The starting design was a 70-residue minibinder against the lipid A 3-O-deacylase PagL from Permianibacter aggregans. Nothing was tested at the bench: all structures and effects on binding are a model's predictions.

Target sequence: MSEICSRTALALLLTLIANSAKAFDSLALTVGNGMNDTLIQSGDISTAHIIGVDGFIESEFPKAIRFLKVDQTFINIHAASAQSRKDTEAYDQLELAAISALWRWRGETAFADAGIGLAYLSEQRFEEVKMGSKANFVLDFALGVQWSANLDISLRYRHYSNGYTESPNPGLDFLVLQTAFHF

Starting binder: DDDELDEEEEEEELEALLSVLERTIEIQERYAESGNGDPEAFAAEVLAASFDYDRRMDAIYAEFAALRRR

Predicted structure:
């Protein structure tokens, strides 16, 4: 039941993104793995993998921080599914959807991203990690390169937590690779 | 032993990850060569690659779970 609902939710989000493809400036595939205590305190989910799809809309709305001389700003919308390698029958899958403001700094071929947003989780628990809420914040940091005229590749660190608005708040960390196509 | 199985599983997981990235890049390059005519078809191909990767990961997990029960 929950596996079917998980795949259905991801498929619906990806289908919505596909039907709105002209509205997005970029579409991306994201794949990666869970982490333990890398940059921000988190639960240990290093036994999990994650896959997702992102849409980017270049937007002036996130330009609140003028003194940082940001080169680009985006609204990022993403959906993802995480699955545990652990041989348990419970809490081994987690789906999420998120919307973020993203700030990008660019060099000639390289770029760096920082972003913050809101995420909604399908469950309050994944593996041994108990989140206090399904509603969470997401922090997104990335380093990437322009691979070709229409394609960039990036390494991204994503942290999901409730910001101590609920207890417990162990956090979920993922390190992912992303390939983004620019229309 | 368990360490050897963990290493073997990680190698298969990395191979699957690199394979889906390669497939996605091929889809993106083919779409660019076509003149970017059909973004919905492009997104559908990426979706198909995502589901194939997810199935491959499920199969890897099942294989090694069975090996660990021995």
């Amino acid at each position: 039941m929950s596996e079917i609902c998980s795949r259905t939710a991801l498929a619906l989000l990806l289908t919505l993104i596909a039907n709105s493809a002209k509205a997005f400036d970029s579409l991306a595939l994201t794949v990666g793995n869970g982490m333990n205590d890398t940059l921000i305190q988190s639960g240990d989910i290093s036994t999990a993998h994650i896959i997702g799809v992102d849409g980017f809309i270049e937007s002036e709305f996130p330009k609140a921080i003028r003194f940082l001389k940001v080169d680009q700003t985006f609204i990022n919308i993403h959906a993802a599914s995480a699955q545990s390698r652990k041989d348990t029958e419970a809490y081994d899958q987690l789906e999420l959807a998120a919307i973020s403001a993203l700030w990008r700094w660019r060099g000639e071929t390289a770029f760096a991203d920082a972003g913050i947003g809101l995420a909604y989780l399908s469950e309050q628990r994944f593996e041994e990690v108990k989140m206090g809420s399904k509603a969470n914040f997401v922090l997104d940091f990335a380093l990437g390169v322009q691979w070709s005229a229409n394609l960039d590749i990036s390494l991204r660190y994503r942290h999901y937590s409730n910001g101590y608005t609920e207890s417990p708040n162990p956090g979920l960390d993922f390190l992912v690779l992303q390939t983004a196509f620019h229309f | 032993d368990d360490d050897e199985l963990d290493e073997e599983e990680e190698e298969e997981e990395l191979e699957a990850l690199l394979s889906v990235l390669e497939r996605t890049i091929e889809i993106q390059e083919r779409y660019a060569e076509s003149g970017n005519g059909d973004p919905e078809a492009f997104a559908a191909e990426v979706l198909a690659a995502s589901f194939d990767y997810d199935r491959r990961m499920d199969a890897i997990y099942a294989e090694f779970a069975a090996l660990r029960r021995r």

The binder laid two helices across the target's strands and an adjoining helix. In its first helix, Leu17 and Leu21 rested on target Val31, and Gln28 hydrogen-bonded to target Thr179. In its second, Phe42 met target Phe181 and Phe183, Leu47 lay on target Leu14, and Asp54 and Asp58 formed salt bridges with target Arg7. Substitutions below always refer to the binder, and each design was built on, and compared with, the working design, the best one so far.

## Design 1

In p.Glu10Tyr + p.Tyr53Phe + p.Met57Thr, the original glutamate had grazed target Arg85, while the tyrosine lay on target Ile51 and the methionine on target His49. The design was far inferior by the score. It could not be placed reliably on the target, so no new contacts could be read and no single substitution blamed.

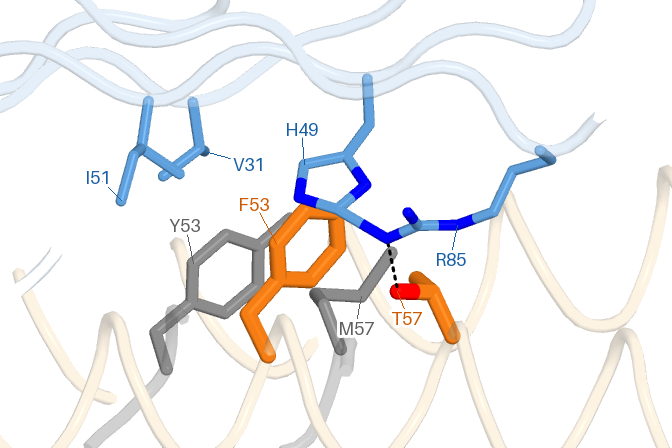
p.Tyr53Phe and p.Met57Thr near target Val31, His49, Ile51 and Arg85, with old side chains gray, new ones orange and target residues blue. These views use one predicted model apiece and draw its polar contacts as dashes; some don't hold up in repeat predictions, and the text doesn't count them.

## Design 2

p.Gly37Arg altered the loop between the binder's helices, where glycine had made no consistent target contact. By the score, the result was far superior, and it became the working design. Arg37 hydrogen-bonded to target Asn150 and lay against Phe181 and Phe183. Arginine's long stem and flat, charged tip suit aromatic rings, which probably let an idle position join the interface.

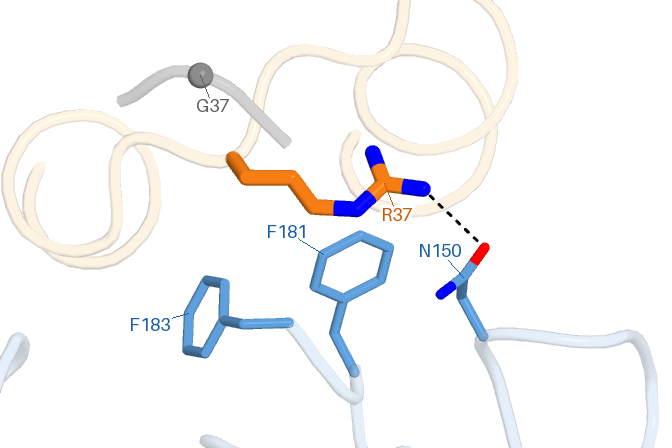
p.Gly37Arg with target Asn150, Phe181 and Phe183, the old binder laid onto the new pose.

## Design 3

p.Gln28Ala shortened a side chain that had touched target Leu151 and Phe181 and hydrogen-bonded to both the backbone and side chain of Thr179. This proved far inferior by the score. Alanine still reached Leu151 and Phe181 but made neither bond, and binder Leu21 lost its contacts too. The glutamine's amide probably held the first helix in register.

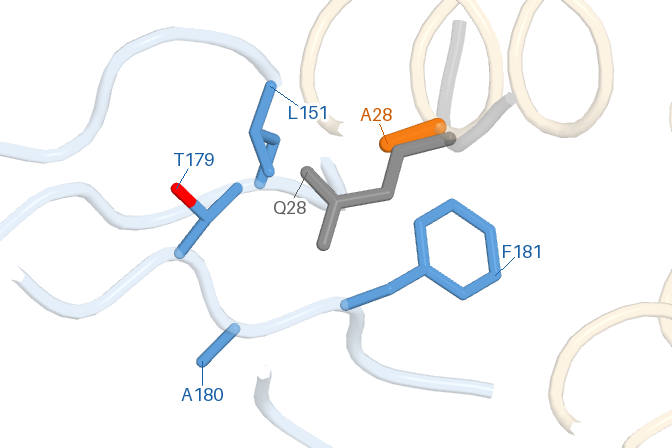
p.Gln28Ala beside target Leu151, Thr179, Ala180 and Phe181.

## Design 4

Before p.Glu40Gln + p.Val46Ile, the glutamate had only brushed target Ala18, Asn19, Ala21 and Lys22, and the valine had rested on target Leu29. The pair was superior by the score and was carried into the working design. Gln40 hydrogen-bonded to the backbone of target Asn19, and Ile46 stayed on Leu29. An amide can donate a hydrogen bond where a carboxylate cannot, though the larger isoleucine may also have contributed.

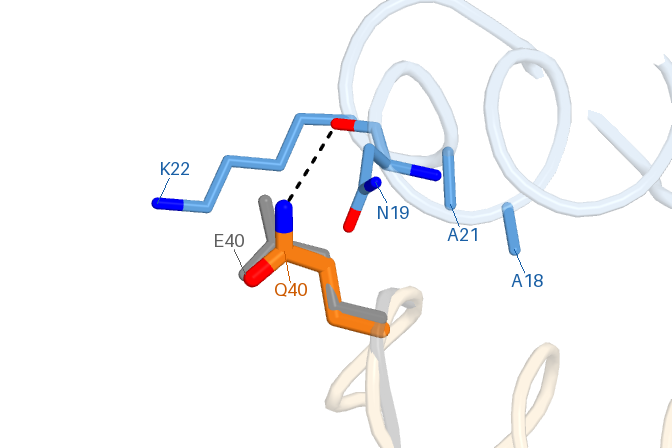
p.Glu40Gln beside target Ala18, Asn19, Ala21 and Lys22.

## Design 5

p.Leu47Lys + p.Tyr53Gln + p.Met57Ile replaced residues that had covered target Leu14 and Ala18, Val31 and Ile51, and His49, respectively. The score rated the combination far inferior, and no dependable binding pose emerged. Putting charged and polar groups against hydrophobic patches was a plausible cause, but the three effects could not be separated.

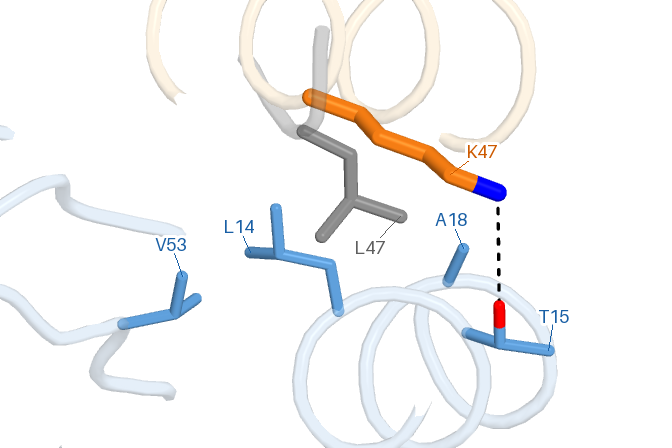
p.Leu47Lys with target Leu14, Thr15, Ala18 and Val53.

## Design 6

p.Leu21Asn changed the leucine seated on target Val31 and Leu177. It came out far inferior by the score. Asn21 kept only Leu177, and binder Gln28 lost a hydrogen bond to target Thr179. A shorter, polar side chain probably covered this greasy patch poorly.

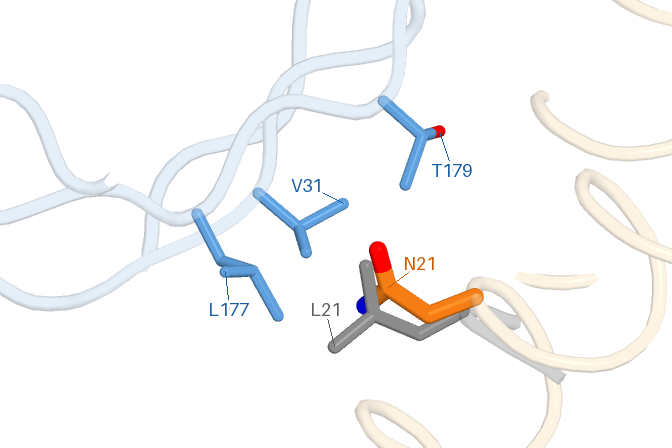
p.Leu21Asn with target Val31, Leu177 and Thr179.

## Design 7

In p.Ala32Arg + p.Tyr61Phe, the alanine had sat just within reach of target Asn150 and Phe181. The tyrosine had hydrogen-bonded to target His49 and leaned on Gln83, Ser84 and Arg85. Together they were far inferior by the score. Arg32 settled on Asn150 and Phe181, while binder Arg37 lost target Phe183. Phe61 touched His49 and Arg85 but had no hydroxyl to bond with. Crowding between the two binder arginines or the missing bond could have been responsible.

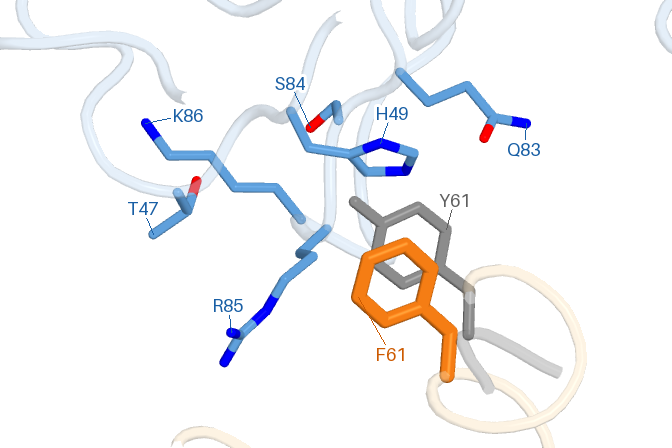
p.Tyr61Phe among target His49, Gln83, Ser84 and Arg85.

## Design 8

p.Glu13Arg + p.Val20Tyr replaced a glutamate that had touched target His49 and formed a salt bridge with Arg85, and a valine on target Val31 and Ile51. The design was far inferior by the score, and its position on the target was uncertain. Repulsion from Arg85 and an oversized ring at binder position 20 were both possible explanations.

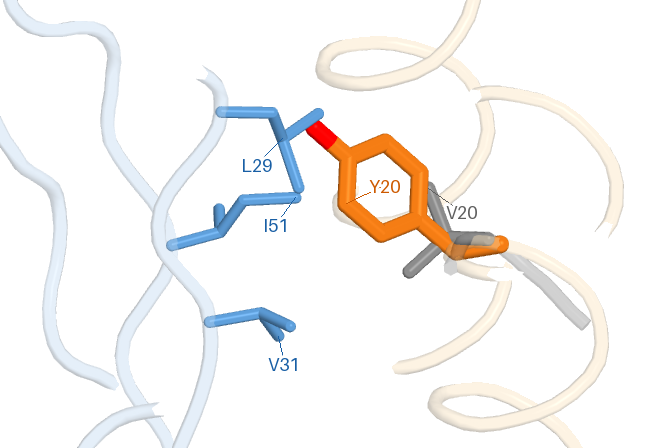
p.Val20Tyr with target Leu29, Val31 and Ile51, the variant laid onto the earlier design's pose.

## Design 9

p.Leu21Pro returned to the leucine on target Val31 and Leu177. By the score, proline was far inferior. It touched target Leu177 and Thr179 but not Val31, and binder Gln28 lost its bond to the Thr179 backbone. Like asparagine, it left Val31 without this contact, and lacking a backbone NH it may also have distorted the helix.

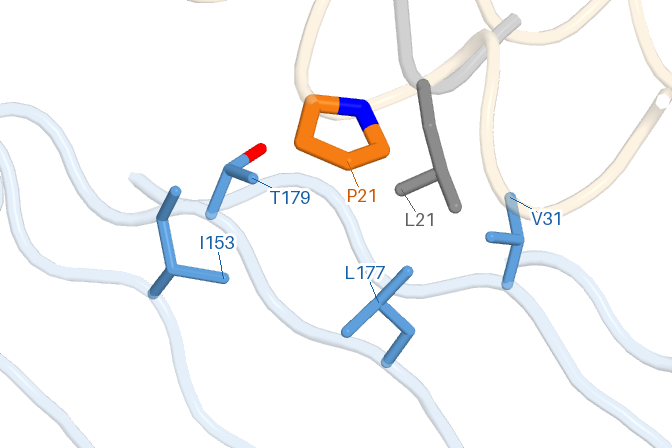
p.Leu21Pro with target Val31, Ile153, Leu177 and Thr179.

## Design 10

For p.Leu47Gly + p.Ser50Tyr, the leucine had lain on target Leu14 and Ala18, and the serine had skimmed target Leu29, Ile51 and Val53. The outcome was far inferior by the score. Tyr50 reached target Leu10, Leu14, Leu29 and Ile51, but Gly47 scarcely met Leu14, and binder Gln40 lost its bond to target Asn19. Glycine removes packing and favors helices poorly, so it may have loosened this stretch.

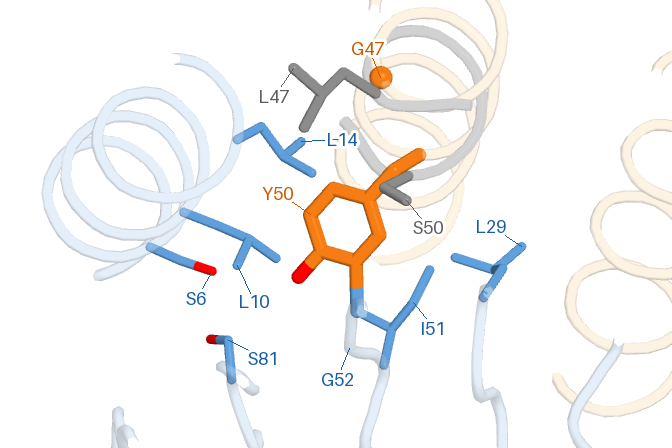
p.Ser50Tyr and p.Leu47Gly with target Leu10, Leu14, Leu29 and Ile51.

## Design 11

p.Ala32Glu lengthened the alanine that had grazed target Asn150 and Phe181. It was level with the working design by the score and was not kept. Glu32 hydrogen-bonded to target Ser148 and the backbone of Ala149 and Asn150. These bonds may merely have repaid the cost of stripping water from the carboxylate.

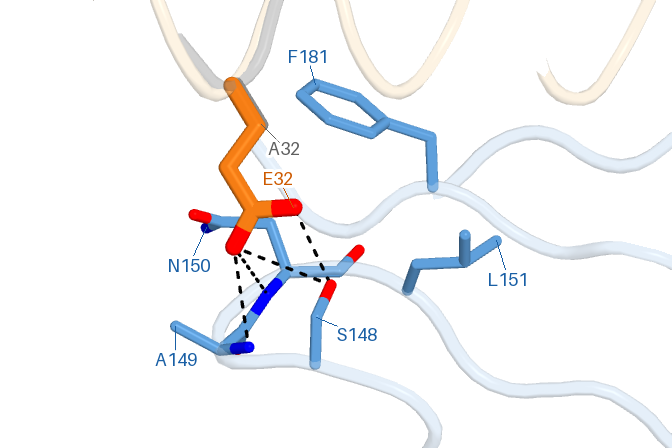
p.Ala32Glu beside target Ser148, Ala149 and Asn150.

## Design 12

p.Arg37Gln + p.Met57Gln + p.Tyr61His altered the arginine on target Asn150, Phe181 and Phe183, the methionine on target His49, and the tyrosine spanning target His49 and Gln83 to Arg85. This set was inferior by the score. Gln37 retained only Phe183, Gln57 stayed on His49, and His61 kept only Arg85. Giving up the arginine's contacts was a likely contributor, given Design 2, although it was not isolated here.

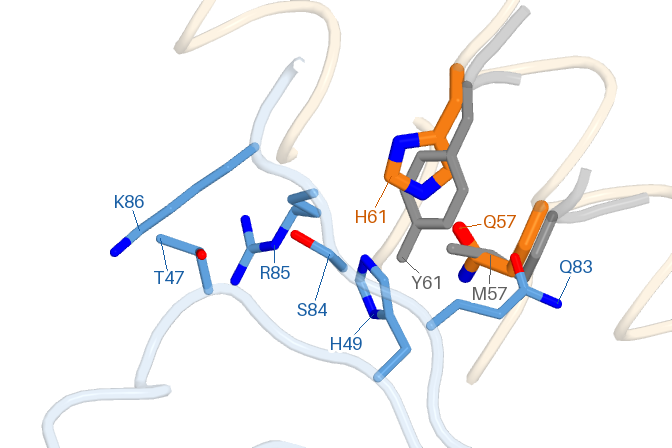
p.Tyr61His and p.Met57Gln near target His49, Gln83, Ser84 and Arg85.

## Design 13

p.Tyr53Val + p.Tyr61Asp exchanged two rings, the first on target Val31 and Ile51, the second bonded to target His49 and resting along Gln83 to Arg85. The score placed the design far inferior. Val53 held only Ile51, and Asp61 hardly reached Ser84 and Arg85. Shrinking both side chains at once probably left too little of the strands covered.

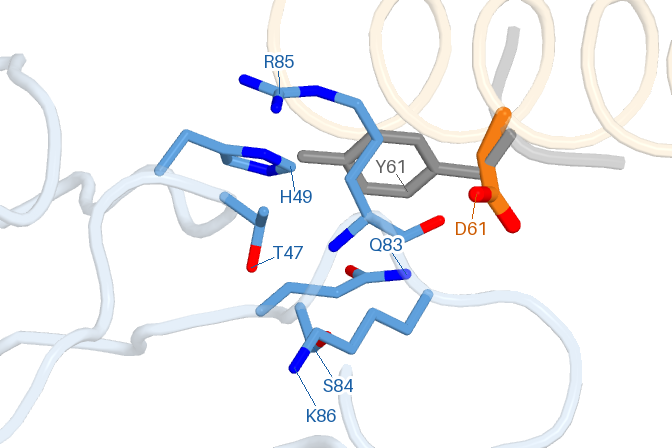
p.Tyr61Asp near target His49, Gln83, Ser84 and Arg85.

## Design 14

p.Ser50Tyr alone enlarged the serine that had skimmed target Leu29, Ile51 and Val53. By the score it was comparable, and the working design stood. Tyr50 lay on target Leu14 and Ile51, while binder Val20 and Tyr53 lost target Val31, perhaps an even trade. This pointed to p.Leu47Gly as the main liability in Design 10.

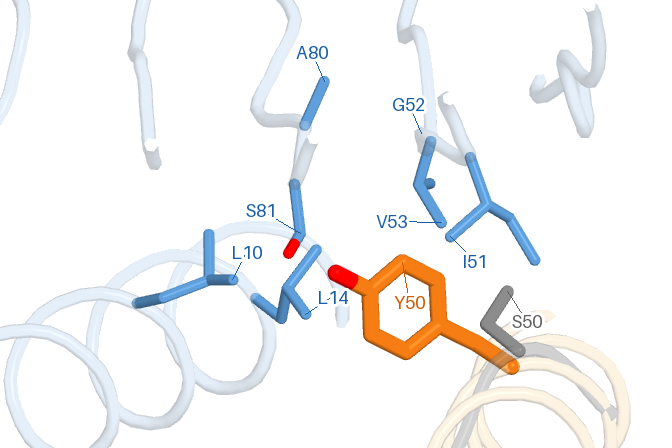
p.Ser50Tyr with target Leu10, Leu14, Ile51 and Val53.

## Design 15

In p.Phe42Tyr + p.Met57Tyr + p.Tyr61Glu, the phenylalanine had touched target Leu27, Phe181 and Phe183, the methionine target His49, and the tyrosine target His49 and Gln83 to Arg85. The result was about equal by the score and was not adopted. Tyr42 kept all three partners and added a hydrogen bond to the Leu27 backbone. Tyr57 covered His49 and Gln83, Glu61 made only glancing contact, and binder Tyr53 now bonded to His49. Tyr61 thus seemed replaceable, perhaps because other tyrosines compensated.

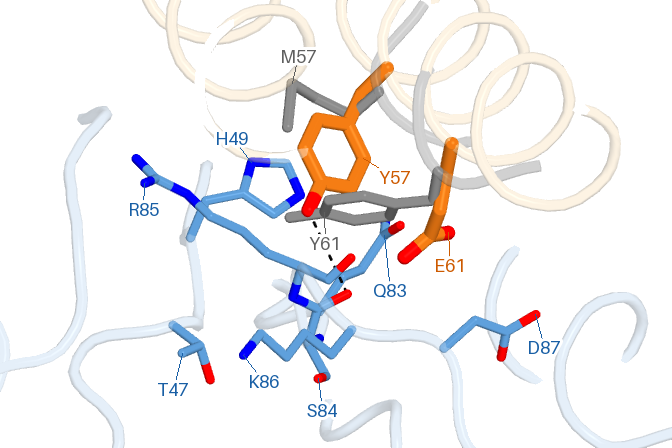
p.Tyr61Glu and p.Met57Tyr near target His49, Gln83, Arg85 and Asp87.

## Design 16

p.Phe42Ile changed the ring lying against target Leu27, Phe181 and Phe183. Isoleucine was far inferior by the score. It kept both phenylalanines but lost Leu27. Since tyrosine had been accommodated in Design 15, this pocket appeared to need the reach and flat face of an aromatic ring.

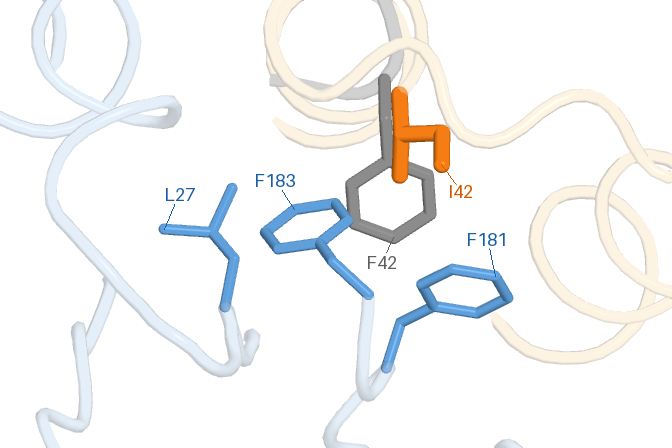
p.Phe42Ile with target Leu27, Phe181 and Phe183.

## Design 17

p.Leu21Tyr + p.Ile25Trp + p.Asp54Ser replaced the leucine on target Val31 and Leu177, the isoleucine on target Thr179, and the aspartate that had paired with target Arg7 and hydrogen-bonded to Gln83. The trio was inferior by the score. Tyr21 kept both partners and bonded to the Val31 backbone, Trp25 spread over target Trp147, Leu151 and Thr179, and Ser54 was left almost out of contact. The added contacts did not explain the decline, which may have reflected the emptied position 54 or strain from two large rings.

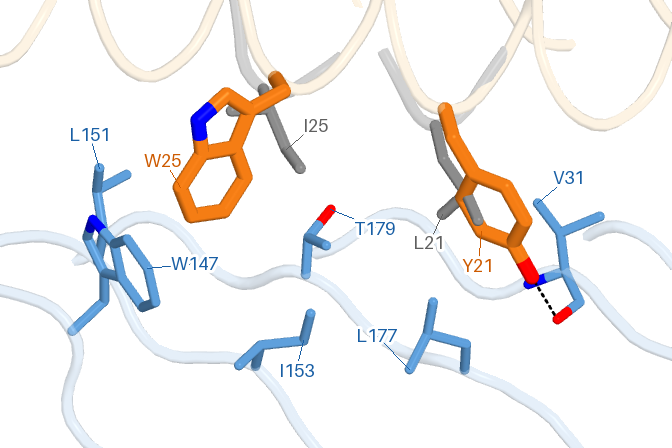
p.Leu21Tyr and p.Ile25Trp with target Val31, Trp147, Leu151, Leu177 and Thr179.

## Design 18

p.Leu17Gln + p.Ser50Ala + p.Asp54Leu changed a leucine on target Val31 and Gly32, the serine near target Leu29, Ile51 and Val53, and the aspartate bonded to target Arg7 and Gln83. By the score this was superior, and it became the working design. Gln17 stayed on Val31 and hydrogen-bonded to target Asn33 and the Gly32 backbone. Ala50 made little contact, and Leu54 rested on Arg7 and Ile51. New hydrogen bonds, alanine's preference for helices and hydrophobic packing in place of a salt bridge could each have helped, but none was tested alone.

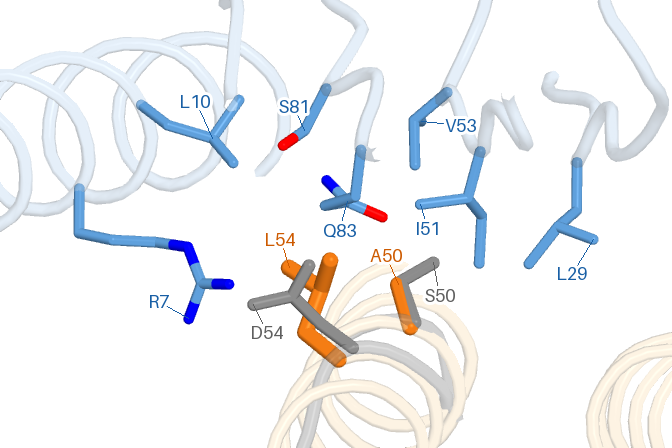
p.Asp54Leu and p.Ser50Ala with target Arg7, Leu29, Ile51 and Gln83.

## The final design and what the target wants

Design 18 was the best overall, far superior to the start by the score, with a confidently predicted interface. It carried p.Leu17Gln + p.Gly37Arg + p.Glu40Gln + p.Val46Ile + p.Ser50Ala + p.Asp54Leu.

Final binder: DDDELDEEEEEEELEAQLSVLERTIEIQERYAESGNRDPQAFAAEILAAAFDYLRRMDAIYAEFAALRRR

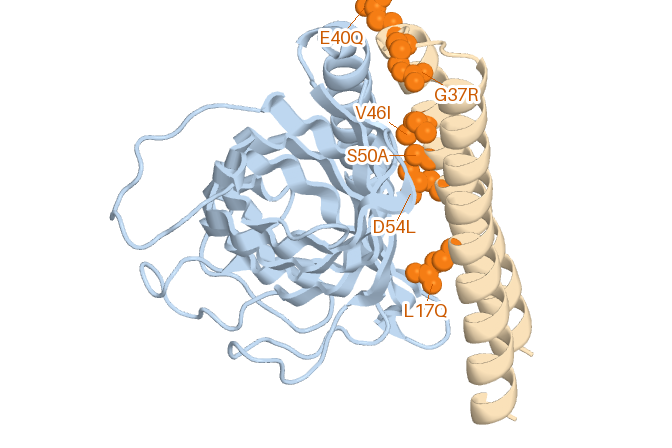
The whole final complex, with the target pale blue, the binder pale orange and side chains that differ from the start as orange spheres.

The predictions favored a hydrophobic binder face fastened by a few polar side chains. Single substitutions gave the firmest evidence: the binder did best with arginine at 37 by target Asn150, Phe181 and Phe183, an aromatic ring at 42 reaching target Leu27, glutamine at 28 for target Thr179, and leucine at 21 on target Val31 and Leu177.

Combined substitutions suggested, less firmly, keeping binder Leu47 on target Leu14 and Ala18, and Tyr53 on target Val31 and Ile51. The favored combinations also placed glutamines at binder positions 17 and 40, within reach of the target backbone, and aliphatic side chains at 46 and 54. Binder Asp58 still paired with target Arg7, and acidic residues in the first helix with target Arg85.

The predictions argued against shortening the side chains at binder positions 21, 28, 42 and 47, and against proline or glycine in the contacting helices. Extra contacts alone, as with glutamate at 32 or tyrosine at 50, brought no predicted gain in binding.